Interviewer: The target is a DNA binding HTH domain-containing protein from unclassified Deltaproteobacteria: MDSGKTYASAKALERCVSDCEKTVIIHALRRTKGDTTMAAQMLGTTKRSLAGKIHKYEIDCTQFESE

The starting antibody Fv is: VH: EVQLLESGGGLVQPGGSLRLSCAASGFIVRYAIMSWVRQAPGKGLEWVSAIRGISGRTYYADSVKGRFTISRDNSKNTLYLQMNSLRDEDTAVYYCAKLARGANGYWASDWGQGTLVTVSS VL: DIQMTQSPSSLSASVGDRVTITCQASQDIDFNLNWYQQRPGKAPKLLIFEADFLKTGVPSRFSGSGSGTDFTFTISSLQPEDIATYYCQQVDGSAMTFGQGTKLEIK

With the heavy chain (HC) and light chain (LC) each numbered sequentially, how does it sit?

Designer: Every structure and outcome here, whether gain, loss or tie, is computed rather than measured. HC K98 forms a salt bridge with target D60, and HC R52 and R101 with target E65. HC I33 rests on target T62. LC F49 and F53 lie against the target's helical H55, while LC K55 and T56 engage its E58.

Interviewer: In the HC, I54 packs against target E67 and L99 grazes target D60. Is the I54K/L99Y variant predicted to bind worse?

Designer: Yes, worse. No reliable pose emerges, so neither substitution can be singled out. The starting design remains the running best.

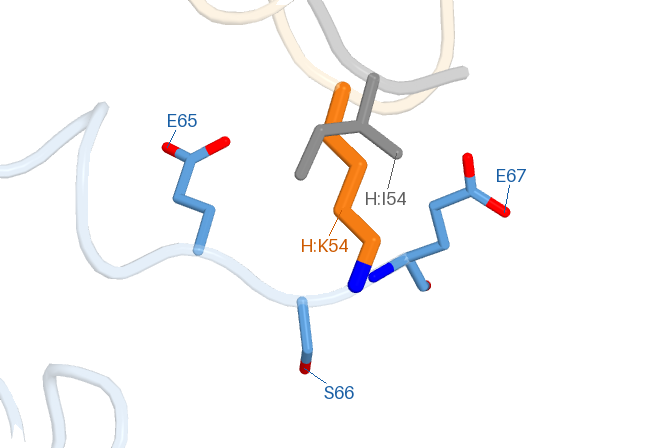
HC I54K, overlaid on the earlier pose near target E65, S66 and E67, with the old side chain gray, the new orange and the target blue. The close-ups each come from a single predicted structure, whose polar contacts are dashed; only those that persist from model to model count as bonds in the text.

Interviewer: HC G53 has no steady target contact. Characterise the predicted outcome of G53L.

Designer: Essentially unchanged binding, so it is not kept. Leucine brushes target T62 and E65, while HC I54 loses E67, perhaps an even trade.

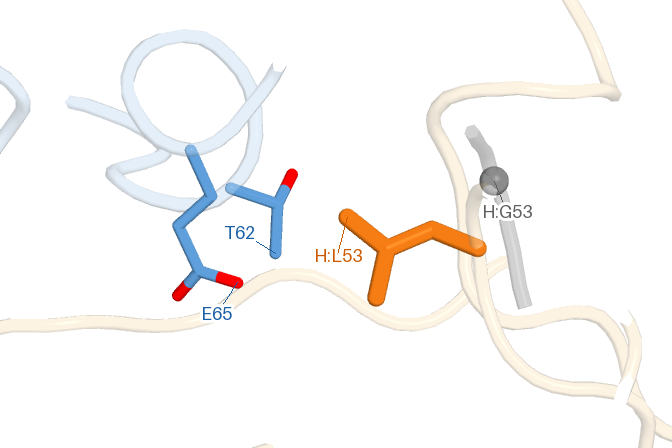
HC G53L with target T62 and E65.

Interviewer: HC A100 packs against target D60, and LC K55 pairs with target E58. Is HC A100Y/LC K55N predicted to be better, worse or the same?

Designer: Worse, with no dependable pose. Tyrosine may crowd D60, and asparagine cannot form a salt bridge; either could be responsible.

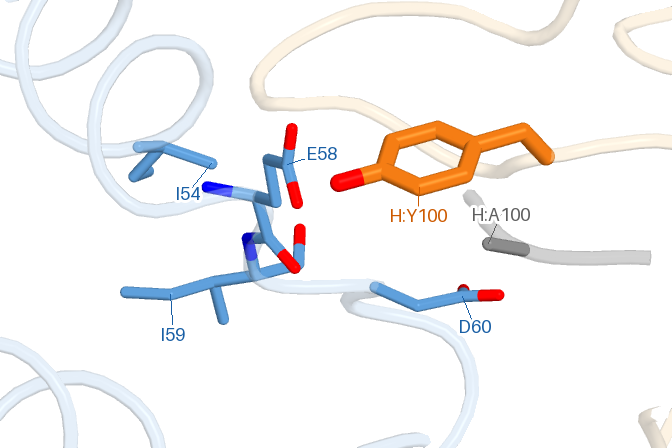
HC A100Y with target I54, E58, I59 and D60.

Interviewer: LC F53 lies against target G52 and H55. Is F53L likely to make the binder stickier?

Designer: No, it is predicted to be less sticky, and its placement is uncertain. A flat ring probably covers the helix at glycine and histidine better than branched leucine does.

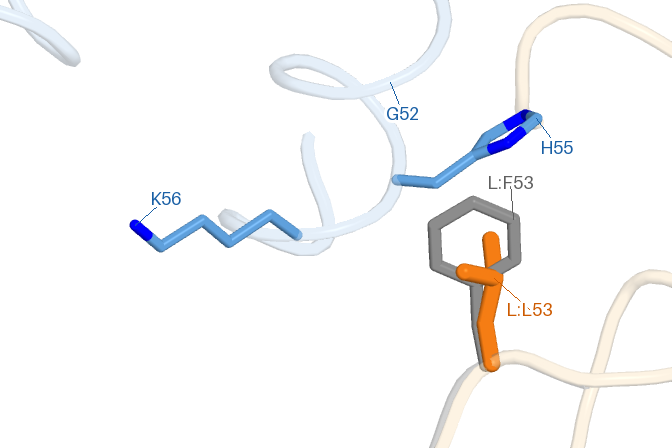
LC F53L, overlaid on the earlier pose near target G52, H55 and K56.

Interviewer: HC S55 grazes target E67. HC R101 hydrogen-bonds through its backbone to target D60 and C61, packs against C61 and pairs with E65. Is predicted binding stronger or weaker for S55G/R101K?

Designer: Stronger, making this the running best. Lysine keeps the backbone bonds and adds packing against T62, though the E65 salt bridge goes. G55 has no steady contact. The new packing or a more flexible CDR-H2 might help, but their effects are not separated.

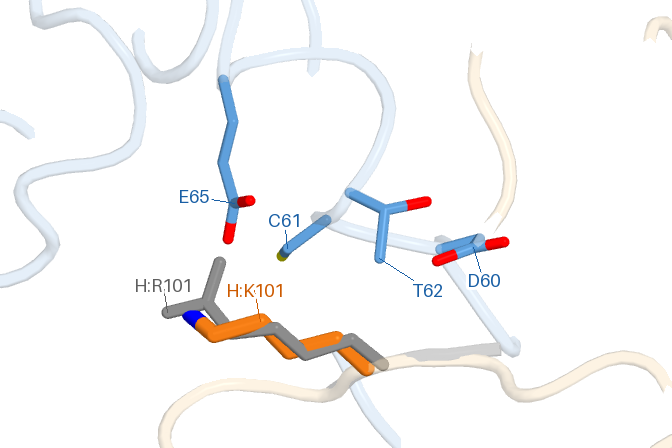
HC R101K with target D60, C61, T62 and E65.

Interviewer: HC K101 now holds those backbone bonds and packs against target C61 and T62. Would K101S be expected to bind less well than the running best?

Designer: Yes, far less well, with no trustworthy pose. Serine offers the same backbone, so the long, positive side chain probably matters beside this acidic loop.

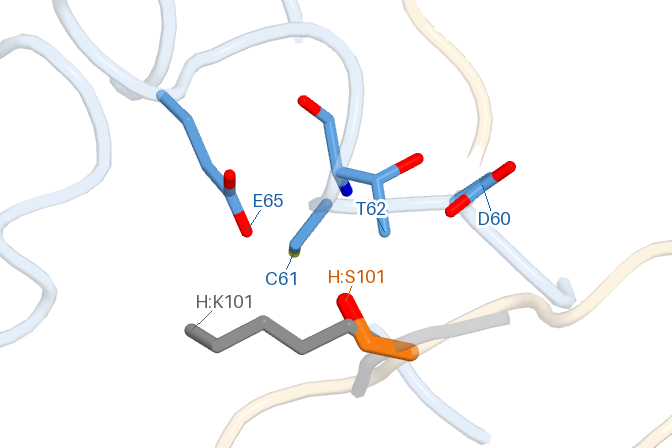
HC K101S with target D60, C61, T62 and E65.

Interviewer: HC G102 lightly touches target I54, H55, I59 and C61. Is G102N predicted to bind worse?

Designer: Yes, far worse, and no convincing pose forms. With the loop seated this way, asparagine may not fit.

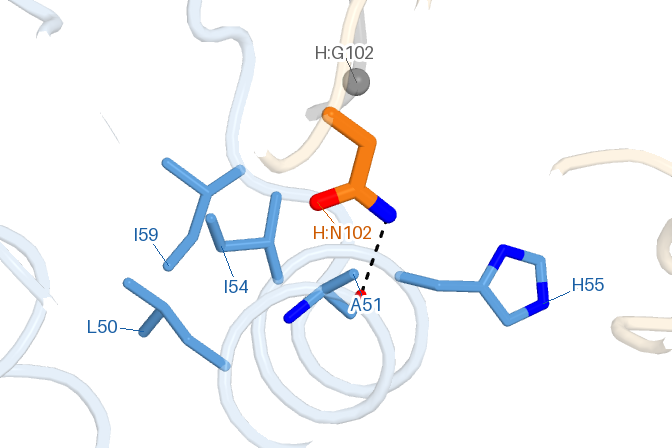
HC G102N with target L50, A51, I54, H55 and I59.

Interviewer: HC N104 makes no steady contact. How would you characterise the prediction for N104Y?

Designer: Improved binding, and it becomes the running best. Tyrosine packs against target K47, R48 and A51 and hydrogen-bonds to R48's backbone, plausibly because its ring reaches the nonpolar stems of those basic residues.

The pose shifts too. HC A103 moves its backbone bond from target H55 to T36, and HC Y106 bonds to target E65. HC A100 loses its packing against target D60, as does LC F49 against target E58.

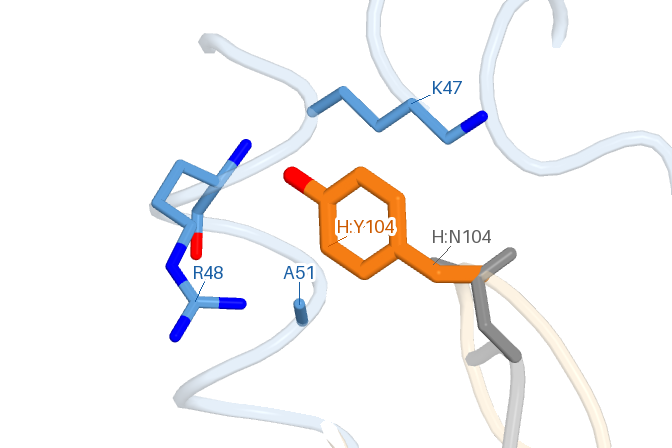
HC N104Y with target K47, R48 and A51.

Interviewer: HC Y106 touches target T62 and E65, bonding to the latter, and LC D52 pairs with target R48. Is HC Y106N/LC D52E predicted to be better, worse or the same?

Designer: About the same, so neither is kept. N106 loses those contacts, while the longer E52 keeps the salt bridge and adds packing against R48. The effects may cancel, or both may be small.

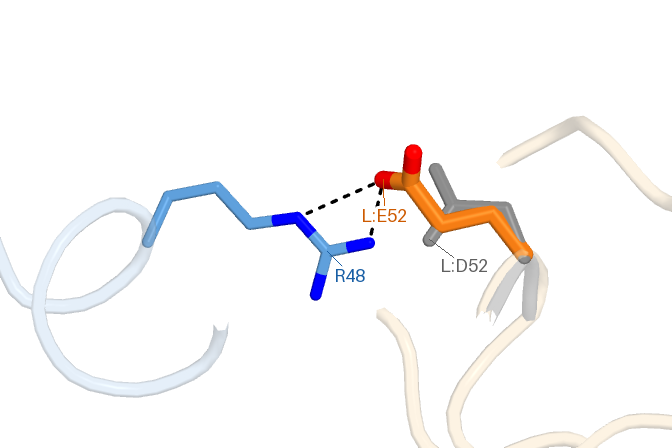
LC D52E with target R48.

Interviewer: HC I54 rests on target E67. HC K101 retains its backbone bonds and packing, and in this pose pairs with target E65. Is I54R/K101R likely to be stickier?

Designer: Yes, predicted stickier, and both carry forward. R101 keeps the backbone bonds and salt bridge, gives up T62 and adds a hydrogen bond to target G34's backbone. R54 only skims E67. Arginine's reach may suit the shifted pose, though extra positive charge at HC 54 could also contribute.

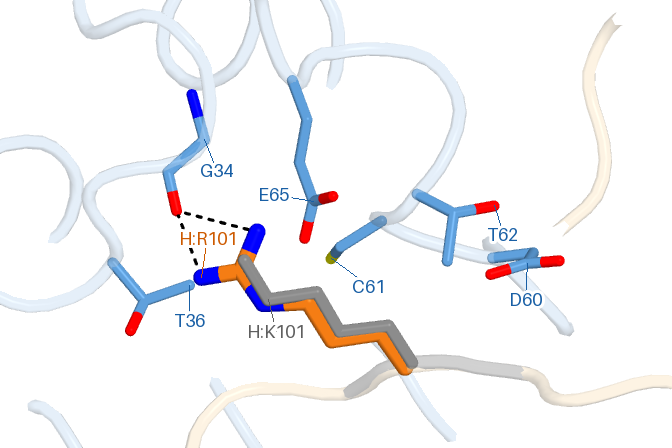
HC K101R with target G34, T36, D60, C61, T62 and E65.

Interviewer: HC R54 skims target E67, and HC Y104 engages target K47, R48 and A51. Pick the word for R54S/Y104N's predicted binding: stronger or weaker?

Designer: Weaker, by a lot. Neither new residue holds a contact, and the pose shifts: HC A103 returns from target T36 to H55, and HC R101 loses target G34. Together with N104Y, this suggests tyrosine anchors the better pose, although R54S may share the blame.

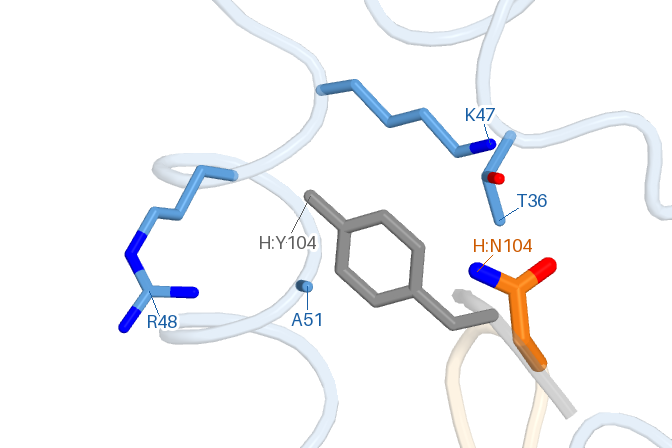
HC Y104N with target T36, K47, R48 and A51.

Interviewer: HC A103 sits against target T36 and A51, its backbone bonded to T36, and LC F49 lies on target H55. Would HC A103K/LC F49L be expected to bind less well?

Designer: Yes, much less well, without a reliable pose. Lysine may be too large, and unwelcome near target K47, while leucine removes a ring from H55. Either could explain it.

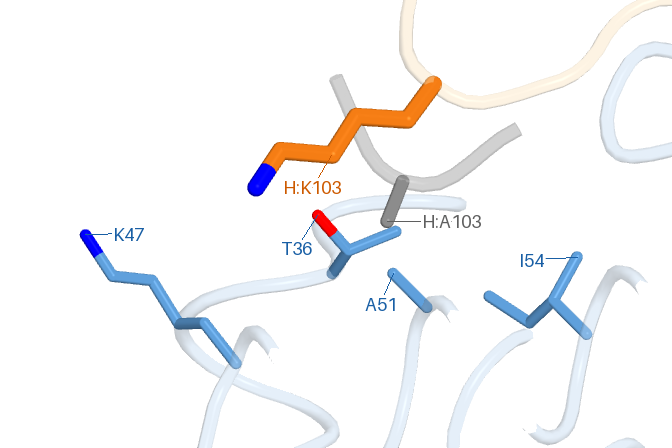
HC A103K with target T36, K47, A51 and I54.

Interviewer: HC G56 grazes target E67, and HC L99 grazes target D60 and T62. Is G56E/L99F predicted to bind worse?

Designer: No, about equally, and the running best stands. E56 has no steady contact and F99 only brushes D60, though HC R54 gains a salt bridge with target E67. Both substituted positions appear peripheral.

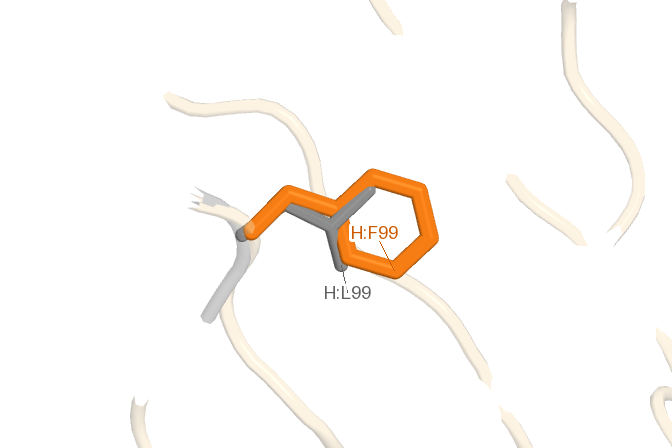
HC L99F, with no target residue close enough to draw.

Interviewer: HC A100 lightly touches target D60 and T62, and HC G102 does the same with target T36, I54 and C61. Characterise the predicted outcome of A100H/G102W.

Designer: Severely impaired binding, with no credible pose. Putting rings where small residues approach the target probably crowds the loop.

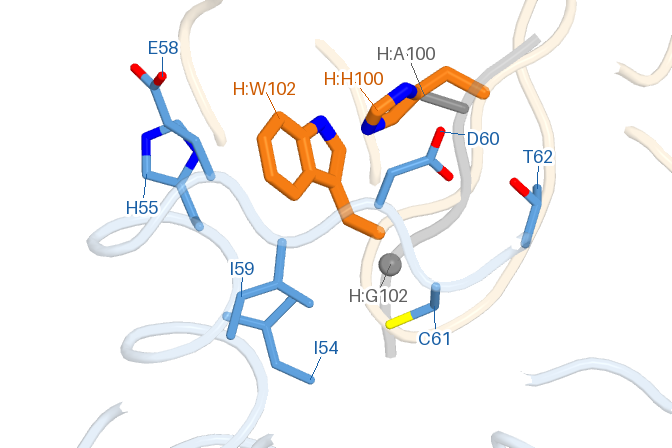
HC A100H/G102W with target I54, H55, E58, I59, D60, C61 and T62.

Interviewer: From those same light contacts at HC G102, is G102A alone predicted to be better, worse or the same?

Designer: Far worse. Alanine brushes the same target residues, so contacts do not explain it. The methyl group might strain the loop while offering no hydrogen bond in return.

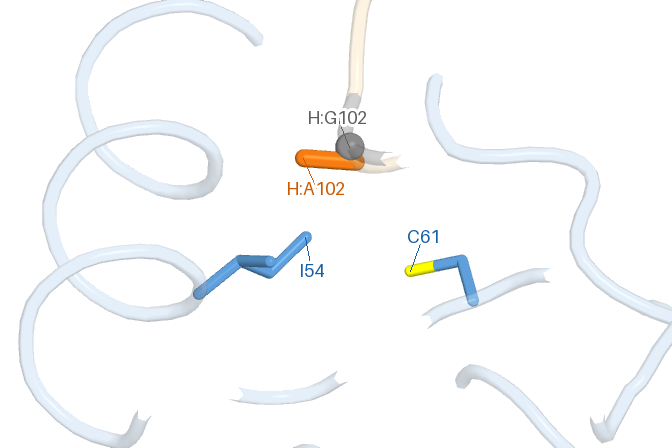
HC G102A with target I54 and C61.

Interviewer: HC R101 bonds to target G34, D60, C61 and E65, beside the lightly touching HC G102. Is R101F/G102W likely to be stickier?

Designer: No, it is predicted to be far less sticky, and the pose is unresolved. Phenylalanine lacks arginine's charge and side-chain hydrogen bonds, and tryptophan may simply be too big.

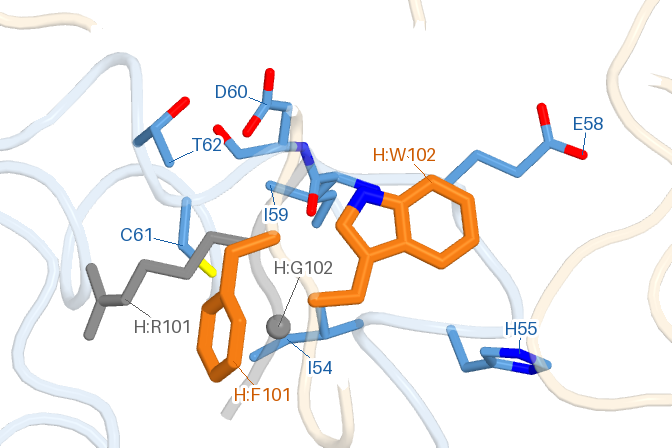
HC R101F/G102W with target I54, H55, E58, I59, D60, C61 and T62.

Interviewer: LC F31 packs against target R48. Is predicted binding stronger or weaker with F31Y?

Designer: Neither; about equal, so phenylalanine stays. Tyrosine makes the same contact, and its hydroxyl apparently adds little.

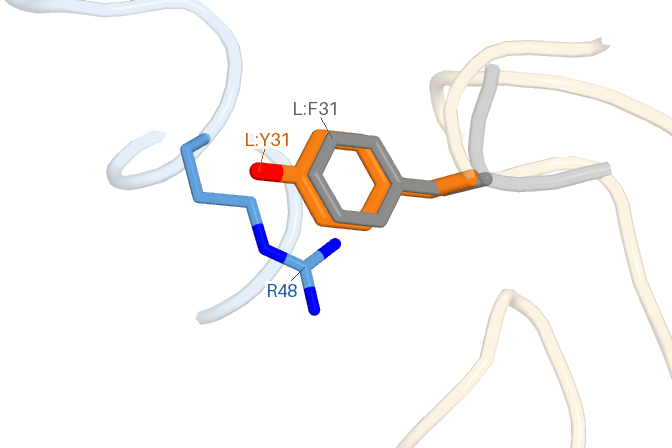
LC F31Y with target R48.

Interviewer: HC G102 still brushes target T36, I54 and C61, and HC W107 has no steady contact. Would G102N/W107H be expected to bind less well than the running best?

Designer: No, it is predicted to bind better, and both are kept. N102 hydrogen-bonds to the backbone of target A51 and H55 and packs against I54 and H55. H107 makes no steady contact. HC R101 loses its packing against target C61, and HC Y104 loses target A51 and its bond to R48.

Asparagine's amide may repay the cost of a side chain here. Since G102N fared badly earlier, it probably needs the shifted pose, the intervening substitutions or W107H; these variants cannot say which.

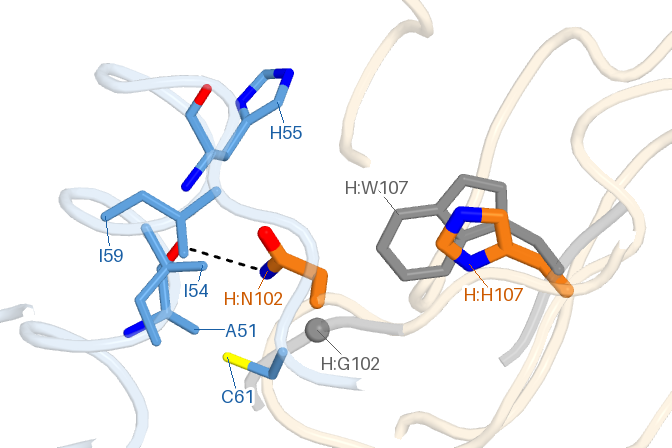
HC G102N/W107H with target A51, I54, H55, I59 and C61.

Interviewer: Which design is best overall?

Designer: That one, HC I54R/S55G/G102N/N104Y/W107H with the LC unchanged. It has a confidently modelled interface and far better predicted binding than the start: VH: EVQLLESGGGLVQPGGSLRLSCAASGFIVRYAIMSWVRQAPGKGLEWVSAIRGRGGRTYYADSVKGRFTISRDNSKNTLYLQMNSLRDEDTAVYYCAKLARNAYGYHASDWGQGTLVTVSS VL: DIQMTQSPSSLSASVGDRVTITCQASQDIDFNLNWYQQRPGKAPKLLIFEADFLKTGVPSRFSGSGSGTDFTFTISSLQPEDIATYYCQQVDGSAMTFGQGTKLEIK

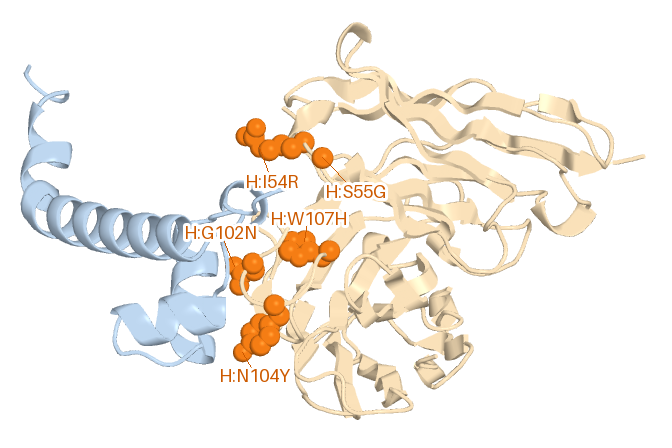
The final complex, with the target pale blue, the binder pale orange and side chains differing from the start as orange spheres.

Interviewer: What does this target want from a binder?

Designer: The predictions favor positive partners for its acidic loop: HC K98 for target D60, and HC R52 and R101 for target E65. HC 101 suits a long basic residue whose backbone bonds to target D60 and C61.

Along the target's helices, they favor rings: HC Y104 against K47 and R48, LC F31 against R48, and LC F49 and F53 against H55. An acid at LC 52 pairs with target R48. Between the helices and loop, they favor small residues at HC 100 and 103, with glycine at HC 102 or, in the final setting, asparagine bonding to the helix backbone.

They disfavor serine at HC 101, alanine at HC 102 and leucine at LC 53. Bulky residues from HC 100 to 103, other than the basic one at 101, also look risky, though that evidence comes from paired substitutions.